# A nanobody against a strand and helix of a bacterial transposase

A phenylalanine sat in the middle of the site, on a short β-strand of the target, the bacterial transposase for IS3510f. A helix ran beside that strand, and lysines lay around the rim. The binder was a 124-residue nanobody.

Target sequence: MSPEHSIDIFLGLDVGKSEHHACALDRDGNKVFDKPLPQLESELAGVFHQLQELGTVLVIVDQPNTIGALPIAVARDCGCEVGYLPGLAMRKAADLYPGRAKTDKRDAFIIADTEASRV

Starting nanobody: QVQLQESGGGLVQAGESLRLSCAASGGTSRIGNMGWFRQAPGKEREFVASIIWSNGFKYAMDFVKGRFTISRDNSKNTLYLQMNSLKPEDTAVYYCAASPKDYISDSPEDYDYWGQGTQVTVSS

The two are predicted to dock like this:
């Protein structure tokens, strides 16, 4: 089955060097979580496990091969699904959302909402 | 306007437990999520845990995971924090906070309503 058919929580990560910003949406597009996450394995795992209490979690990153590698590895270890929203696709998606300033909160929301809308 | 009142703080020895309570009154239909922050002397307020009021989803920070349990009495508009295995570094003023936002946030600026705080002191 496609991961999108079974996903209950869409977690978008705007990845950063020392911390990420995370926004989790349910299937209806409602936020359930919006905060920064440090670049630390135990804290990332703690968030993923707690969100898994709501169902199957898809973790979506915008940069999988650099500073995004740790969240991806932790997500897979926790049994989350993993997705990727490339930088060009992210720039195009951001143009569709209202807002004047690029912020980590806005970007994490866009990442999650873009994937939630595909379902 | 929502009003929050904490209780249950005190002086305990390391390894002991405390239960904090936060009673909410006045306009409680405006609460989207409700939780706990703490502030040690000379430090910024630090998010501890919160509950989304509509669905009961609980989130707690890693530094208290396994030791603190956040809960709510659905009939009393009362939030609790059960604190087990207390350590001297848990010493702080604990604040109850409520937000109209229906999601977990660790930013104090997202919380519109605050209690006066209750002191928790853990001696070694």
């Amino acid at each position: 089955m496609s991961p999108e058919h079974s996903i209950d929580i869409f977690l978008g990560l705007d990845v950063g060097k020392s911390e990420h910003h995370a926004c989790a949406l349910d299937r209806d597009g409602n936020k359930v979580f919006d905060k920064p996450l440090p670049q630390l394995e135990s804290e990332l795992a703690g968030v993923f496990h707690q969100l898994q209490e709501l169902g199957t979690v898809l973790v979506i990153v915008d940069q999988p091969n650099t500073i995004g590698a740790l969240p991806i590895a932790v997500a897979r270890d926790c049994g989350c699904e993993v997705g990727y929203l490339p930088g060009l696709a992210m720039r195009k998606a951001a143009d569709l959302y209202p807002g004047r300033a690029k912020t980590d909160k806005r970007d994490a929301f866009i990442i999650a909402d873009t994937e939630a809308s595909r379902v | 306007q929502v009003q929050l009142q904490e209780s249950g703080g005190g002086l305990v020895q390391a390894g002991e437990s405390l239960r904090l309570s936060c009673a909410a009154s006045g306009g409680t239909s405006r609460i989207g999520n409700m939780g706990w922050f703490r502030q040690a002397p000379g430090k910024e307020r630090e998010f501890v845990a919160s509950i989304i009021w509509s669905n009961g989803f609980k989130y707690a920070m890693d530094f208290v995971k396994g030791r603190f349990t956040i809960s709510r009495d659905n009939s009393k508009n009362t939030l609790y924090l059960q604190m087990n295995s207390l350590k001297p570094e848990d010493t702080a003023v604990y604040y109850c906070a409520a937000s109209p936002k229906d999601y977990i946030s660790d930013s104090p600026e997202d919380y519109d309503y605050w209690g006066q705080g209750t002191q928790v002191t853990v001696s070694s």

All structures and outcomes here were inferred from computational predictions, and none was measured. Numbering is sequential along each chain and follows no antibody scheme. Each mutant was made from, and compared with, the best design up to that point, called the reference.

## CDR2 on the helix, CDR3 on the strand

The first mutant, with Ile52Val, Phe57Tyr, Tyr59His and Tyr103Arg, was predicted to underperform the reference by a wide margin. In the starting CDR2 loop, Ile52 had touched target Val32, Phe57 had rested on Gln50, Leu51 and Leu54 of the target helix, and Tyr59 had spanned target Phe33, Lys35, Val47 and Gln50. In CDR3, Tyr103 had lain against target Lys31, Val32 and Asp34. The mutant could not be placed reliably, and no single mutation could be blamed.

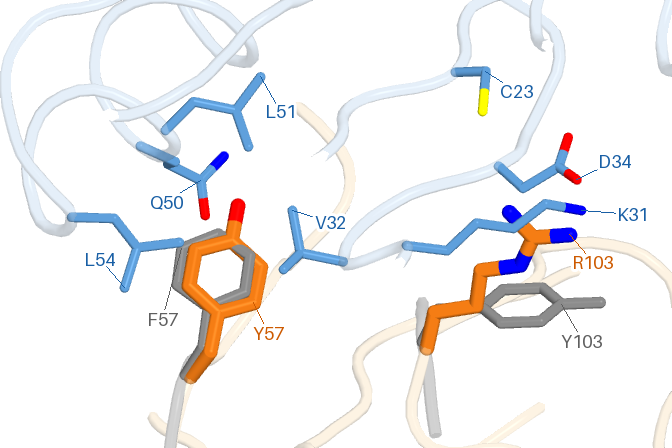
Tyr103Arg and Phe57Tyr overlaid on the reference pose, with old side chains gray, new ones orange and target residues, including Lys31, Asp34, Gln50 and Leu54, blue. Dashes in these pictures mark polar contacts in a single prediction; a bond that most other predictions lack is treated as absent in the text.

Computationally, the mutant carrying Phe57Met and Asp110Gly bound very unfavorably compared with the reference. It gave up both the ring on the helix and the aspartate that had formed a salt bridge with target Lys105. No dependable arrangement emerged, and either loss could have mattered.

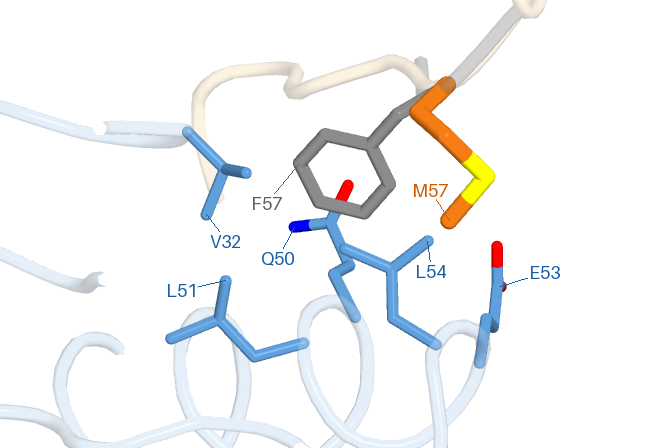
Phe57Met overlaid on the reference pose, near target Gln50, Leu51 and Leu54.

The mutant bearing Tyr103Ile was modelled to engage the target far less tightly than the reference. Its position on the target was uncertain. Isoleucine is hydrophobic but compact, and probably could not replace the broad face that tyrosine had laid along target Lys31, Val32 and Asp34.

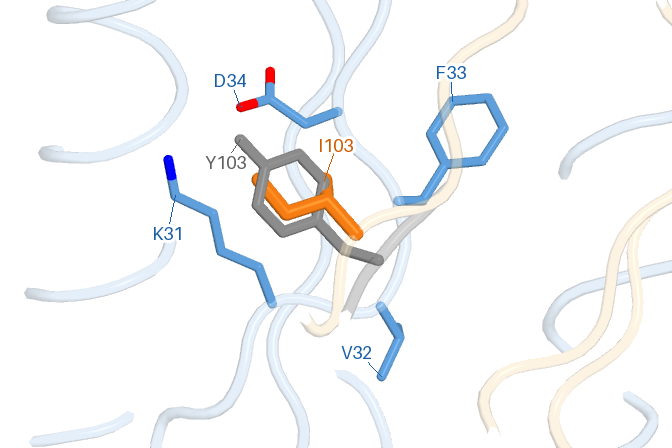
Tyr103Ile beside target Lys31, Val32, Phe33 and Asp34.

As a variant of the reference, Tyr103Val was a much weaker predicted binder. It too lacked a well-defined complex. Valine is shorter still and, like isoleucine, branches next to the backbone, suggesting that hydrophobicity alone was insufficient against this partly charged strand.

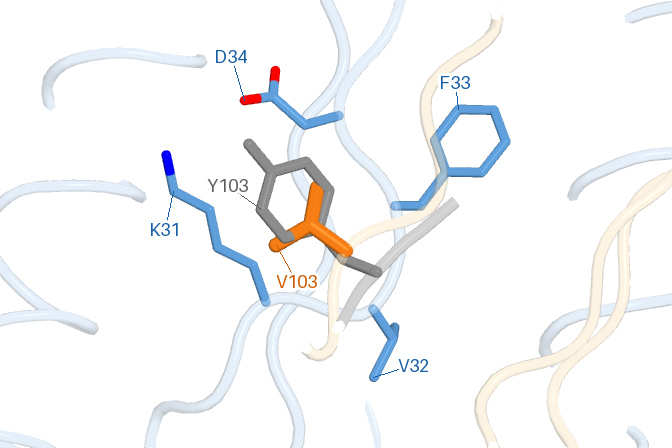
Tyr103Val beside the target strand from Lys31 to Asp34.

Upon Phe57Trp and Glu109Asp, the complex was predicted to form more readily. Trp57 kept the old contacts with target Gln50, Leu51 and Leu54, reached Phe33, and added hydrogen bonds to Glu53 and the backbone of Gln50. Its larger ring system carries an NH donor, which suits a helix where leucines lie next to polar groups. Binder position 109 had no lasting contact before or after, so tryptophan was the likelier cause, although it was not tested alone. Both mutations entered the reference.

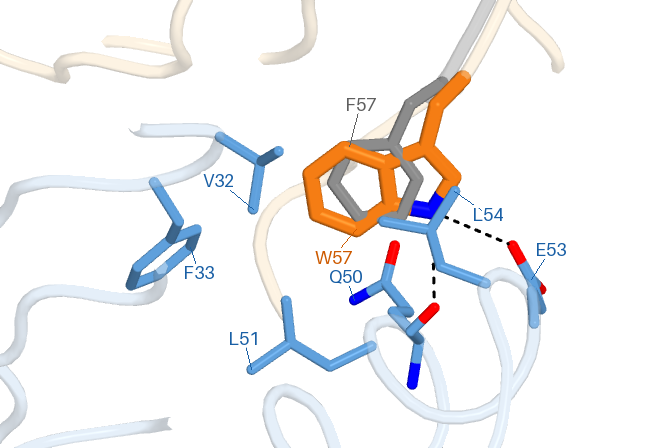
Phe57Trp among target Phe33, Gln50, Leu51, Glu53 and Leu54.

## The center of the interface and its margins

The next mutant combined Arg30Ser, Asp102Ser, Ser105Thr and Pro108Leu, which together improved predicted binding. Binder positions 30 and 108 made no steady contact in either form, while 102 only grazed target Lys31 and 105 only grazed target Asp34. Elsewhere, Trp57 traded target Phe33 for Val32, and target Lys35 lost its packing with binder Tyr59 and its salt bridge with binder Asp106. These contacts did not explain the gain. All four mutations were carried forward.

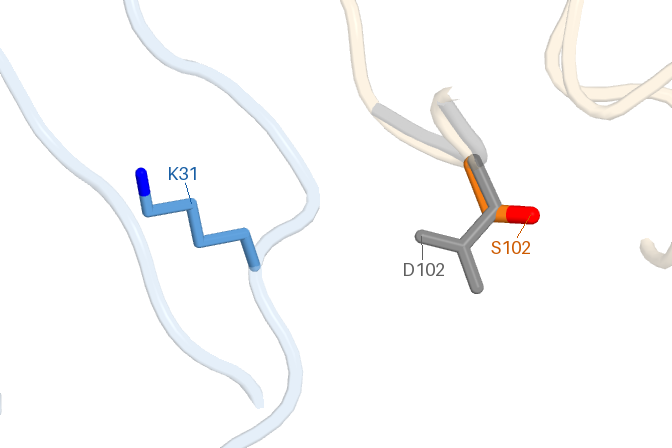
Asp102Ser next to target Lys31.

The mutant with Trp57Val, Tyr103Met, Ile104Lys and Asp106Gln fell far short of the reference in predicted binding. No credible complex was obtained. Besides removing aromatic rings from the helix and strand, it replaced Asp106, which had leaned on target Lys35, and Ile104, which had covered target Phe33. The backbone of Ile104 had also hydrogen-bonded to those of target Val32 and Asp34, much as strands pair in a sheet. Lysine retains those backbone groups but might seat them less well; its effect was not isolated.

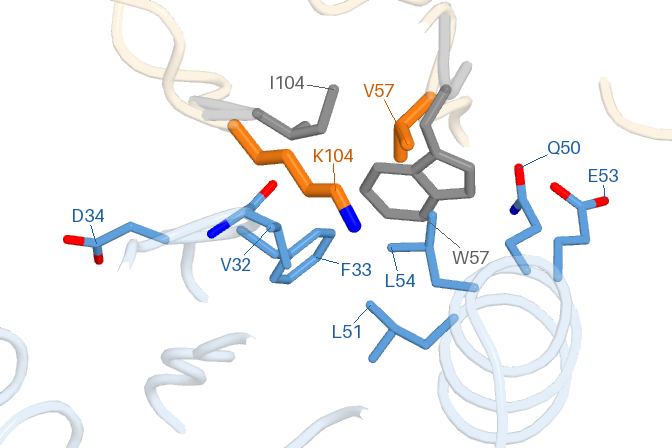
Ile104Lys and Trp57Val overlaid on the reference pose, with target Val32, Phe33, Asp34, Gln50 and Leu54.

In the calculations, the mutant carrying Asp110Glu bound comparably to the reference. Asp110 had by then lost its steady contact with target Lys105, and the longer glutamate restored the salt bridge. An ion pair at the rim competes with water and restrains flexible side chains, which may have cancelled the benefit. Asp110 was kept.

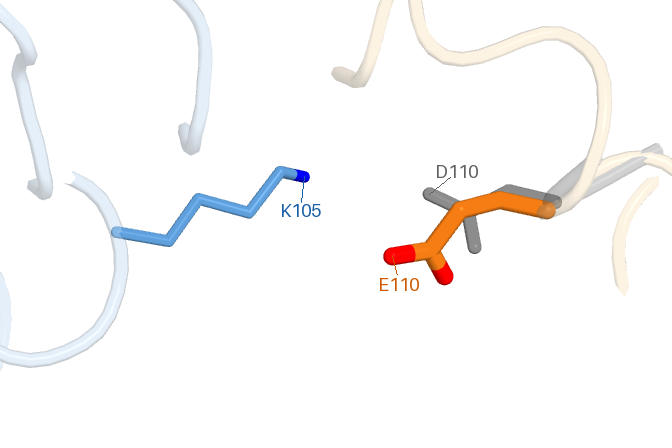
Asp110Glu with target Lys105.

The mutant bearing Trp57Gly, Lys58Arg, Ile104Asn and Asp106Tyr was expected to hold the target much less tightly than the reference. It could not be positioned with confidence. Lys58 had only brushed target Gln50 and Glu53, and Asp106 had rested on target Lys35. Stripping the tryptophan from the helix and putting a polar amide beside target Phe33 seemed the likelier costs, though the mutations could not be separated.

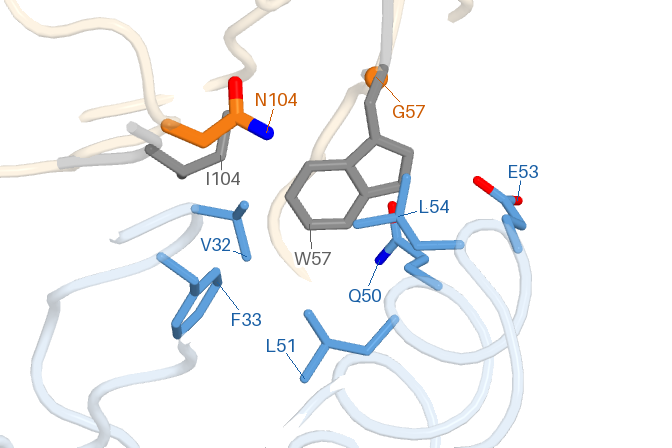
Trp57Gly and Ile104Asn overlaid on the reference pose, near target Phe33, Gln50, Leu51 and Leu54.

The double mutant Trp57Phe and Tyr103Ile was computed to be a far weaker binder than the reference. Its placement was unresolved. Phenylalanine cannot make the hydrogen bonds that Trp57 had offered target Gln50 and Glu53, but it had supported a complex in the starting design. Tyr103Ile had already been very damaging alone and may have accounted for much of this loss.

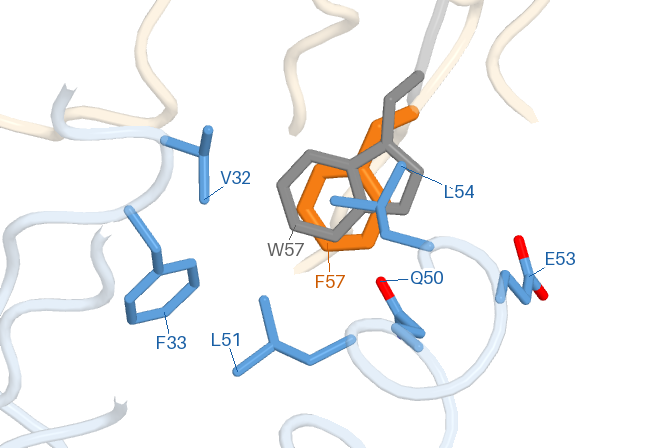
Trp57Phe facing target Gln50, Leu51, Glu53 and Leu54.

## Along the target strand

With Thr105Tyr, the modelled complex formed far less readily. Binder Thr105 had made only glancing contact with target Asp34, but it adjoined the backbone pairing at Ile104. A bulky ring there may have crowded the strand or reshaped CDR3, although no trustworthy structure was available to confirm either idea.

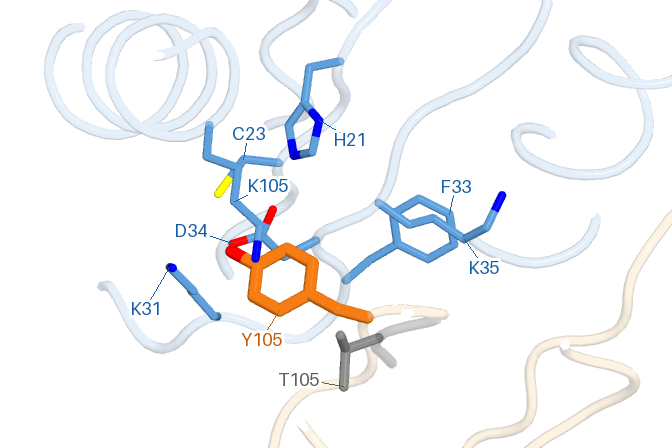
Thr105Tyr overlaid on the reference pose, near target His21, Cys23, Asp34 and Lys105.

Next came Ile52Ala with Tyr103Ile, which greatly worsened predicted binding. Both original side chains had touched target Val32, and shrinking them plausibly left it poorly covered. The mutant found no convincing fit, but with Tyr103Ile present it revealed little about position 52 itself.

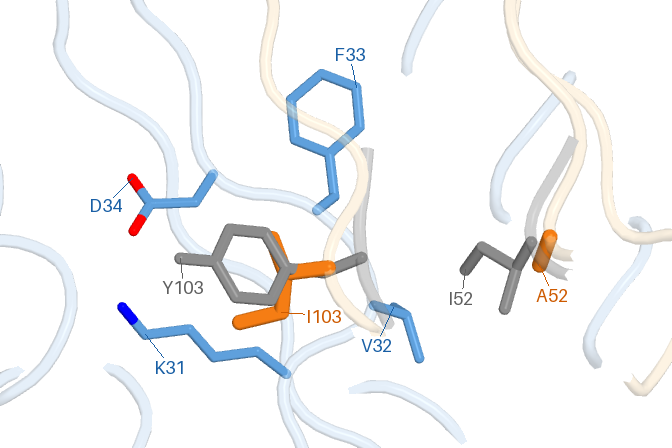
Tyr103Ile and Ile52Ala overlaid on the reference pose, around target Lys31, Val32 and Asp34.

The mutant with Tyr103Arg alone was predicted to underperform the reference severely. Arginine might in principle have paired with target Asp34, but it would also have brought positive charge near target Lys31, and no reliable complex appeared. Together with the isoleucine and valine results, this pointed to the loss of tyrosine's ring, or perhaps its hydroxyl, as the shared problem.

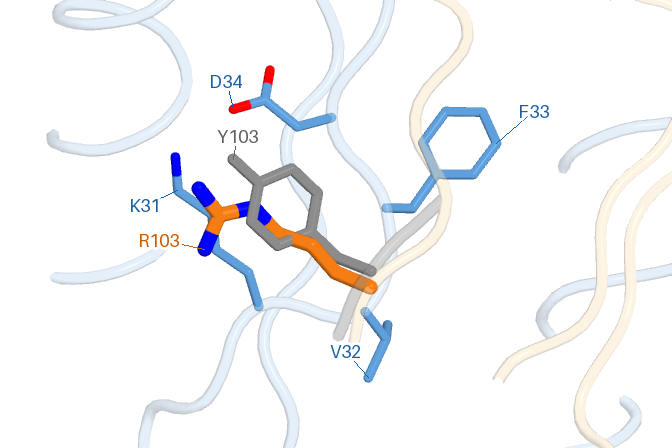
Tyr103Arg overlaid on the reference pose, beside target Lys31, Val32 and Asp34.

## Around the target's lysines

Computationally, the mutant carrying Ser107Asp bound favorably compared with the reference. Ser107 had made no persistent contact, whereas Asp107 formed a salt bridge with target Lys105. Glu110 had reached the same lysine without benefit, so the placement of the charge probably mattered, perhaps because a short side chain at 107 needed less ordering. Ser107Asp joined the reference.

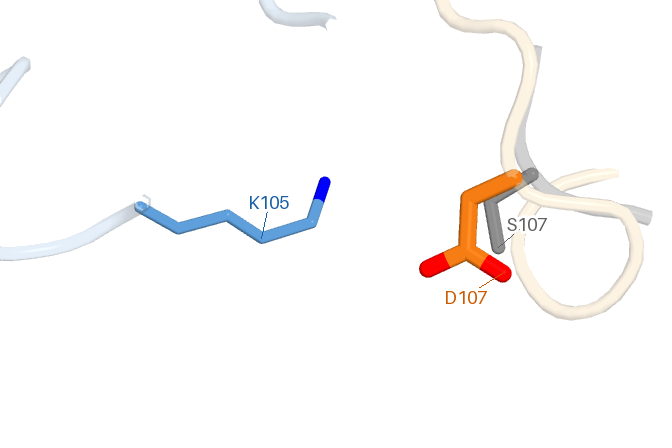
Ser107Asp with target Lys105.

The mutant bearing Tyr59Asp was predicted to engage the target far less tightly than the reference. Asp59 still touched target Phe33 and gained a salt bridge with Lys35, but lost the tyrosine's contacts with target Val47 and Gln50. Binder Phe47 and Ile104 now met target Lys35, and Trp57 met Phe33. Meanwhile, Ile52 left target Val32, Trp57 lost its hydrogen bond to target Glu53, and the backbone of binder Ala60 lost its bond to target Gln50. The tyrosine had apparently held CDR2 in place across strand and helix, a role an ion pair could not fill. Tyr59 was retained.

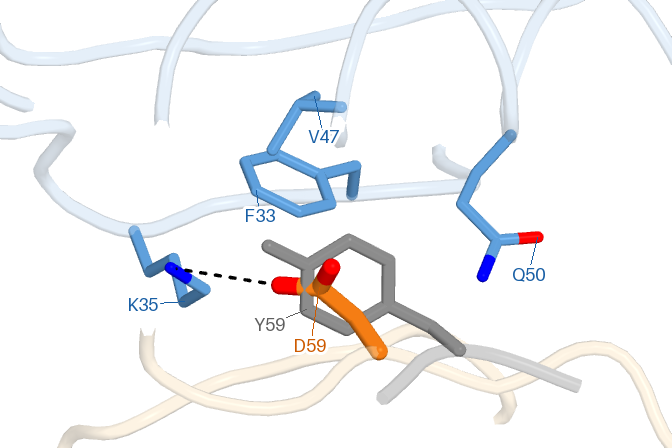
Tyr59Asp among target Phe33, Lys35, Val47 and Gln50.

## The interface as a whole

The best design carried Arg30Ser, Phe57Trp, Asp102Ser, Ser105Thr, Ser107Asp, Pro108Leu and Glu109Asp. Its interface was modelled with confidence, and its predicted binding was far better than that of the starting nanobody.

Final nanobody: QVQLQESGGGLVQAGESLRLSCAASGGTSSIGNMGWFRQAPGKEREFVASIIWSNGWKYAMDFVKGRFTISRDNSKNTLYLQMNSLKPEDTAVYYCAASPKSYITDDLDDYDYWGQGTQVTVSS

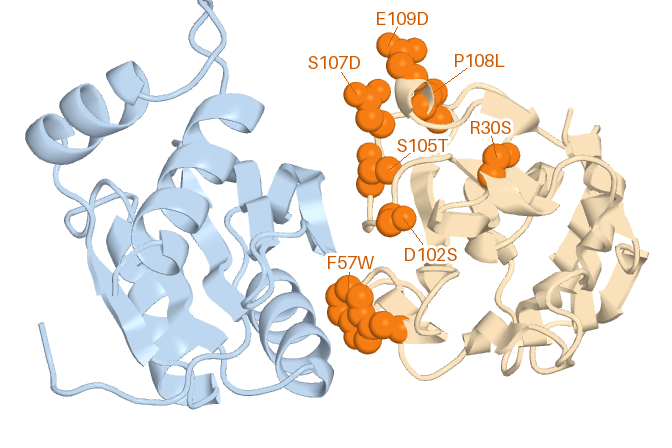
The final complex, with the target pale blue, the binder pale orange and side chains that differ from the start as orange spheres.

The predictions favored aromatic side chains at the binder's main contacts: tryptophan at 57 against the helix's leucines and polar groups, tyrosine at 59 between strand and helix, and tyrosine at 103 along the strand. Ile104 supplied backbone pairing and covered target Phe33, while Ile52 touched target Val32, though neither was mutated alone. At the rim, the predictions favored aspartate at 107, facing target Lys105.

They disfavored aliphatic or positively charged replacements at binder position 103, a bulky ring at 105, and combinations that removed the ring at 57. A new salt bridge was favored at a previously idle position, but made no difference at 110 and did not repay the loss of aromatic packing at 59.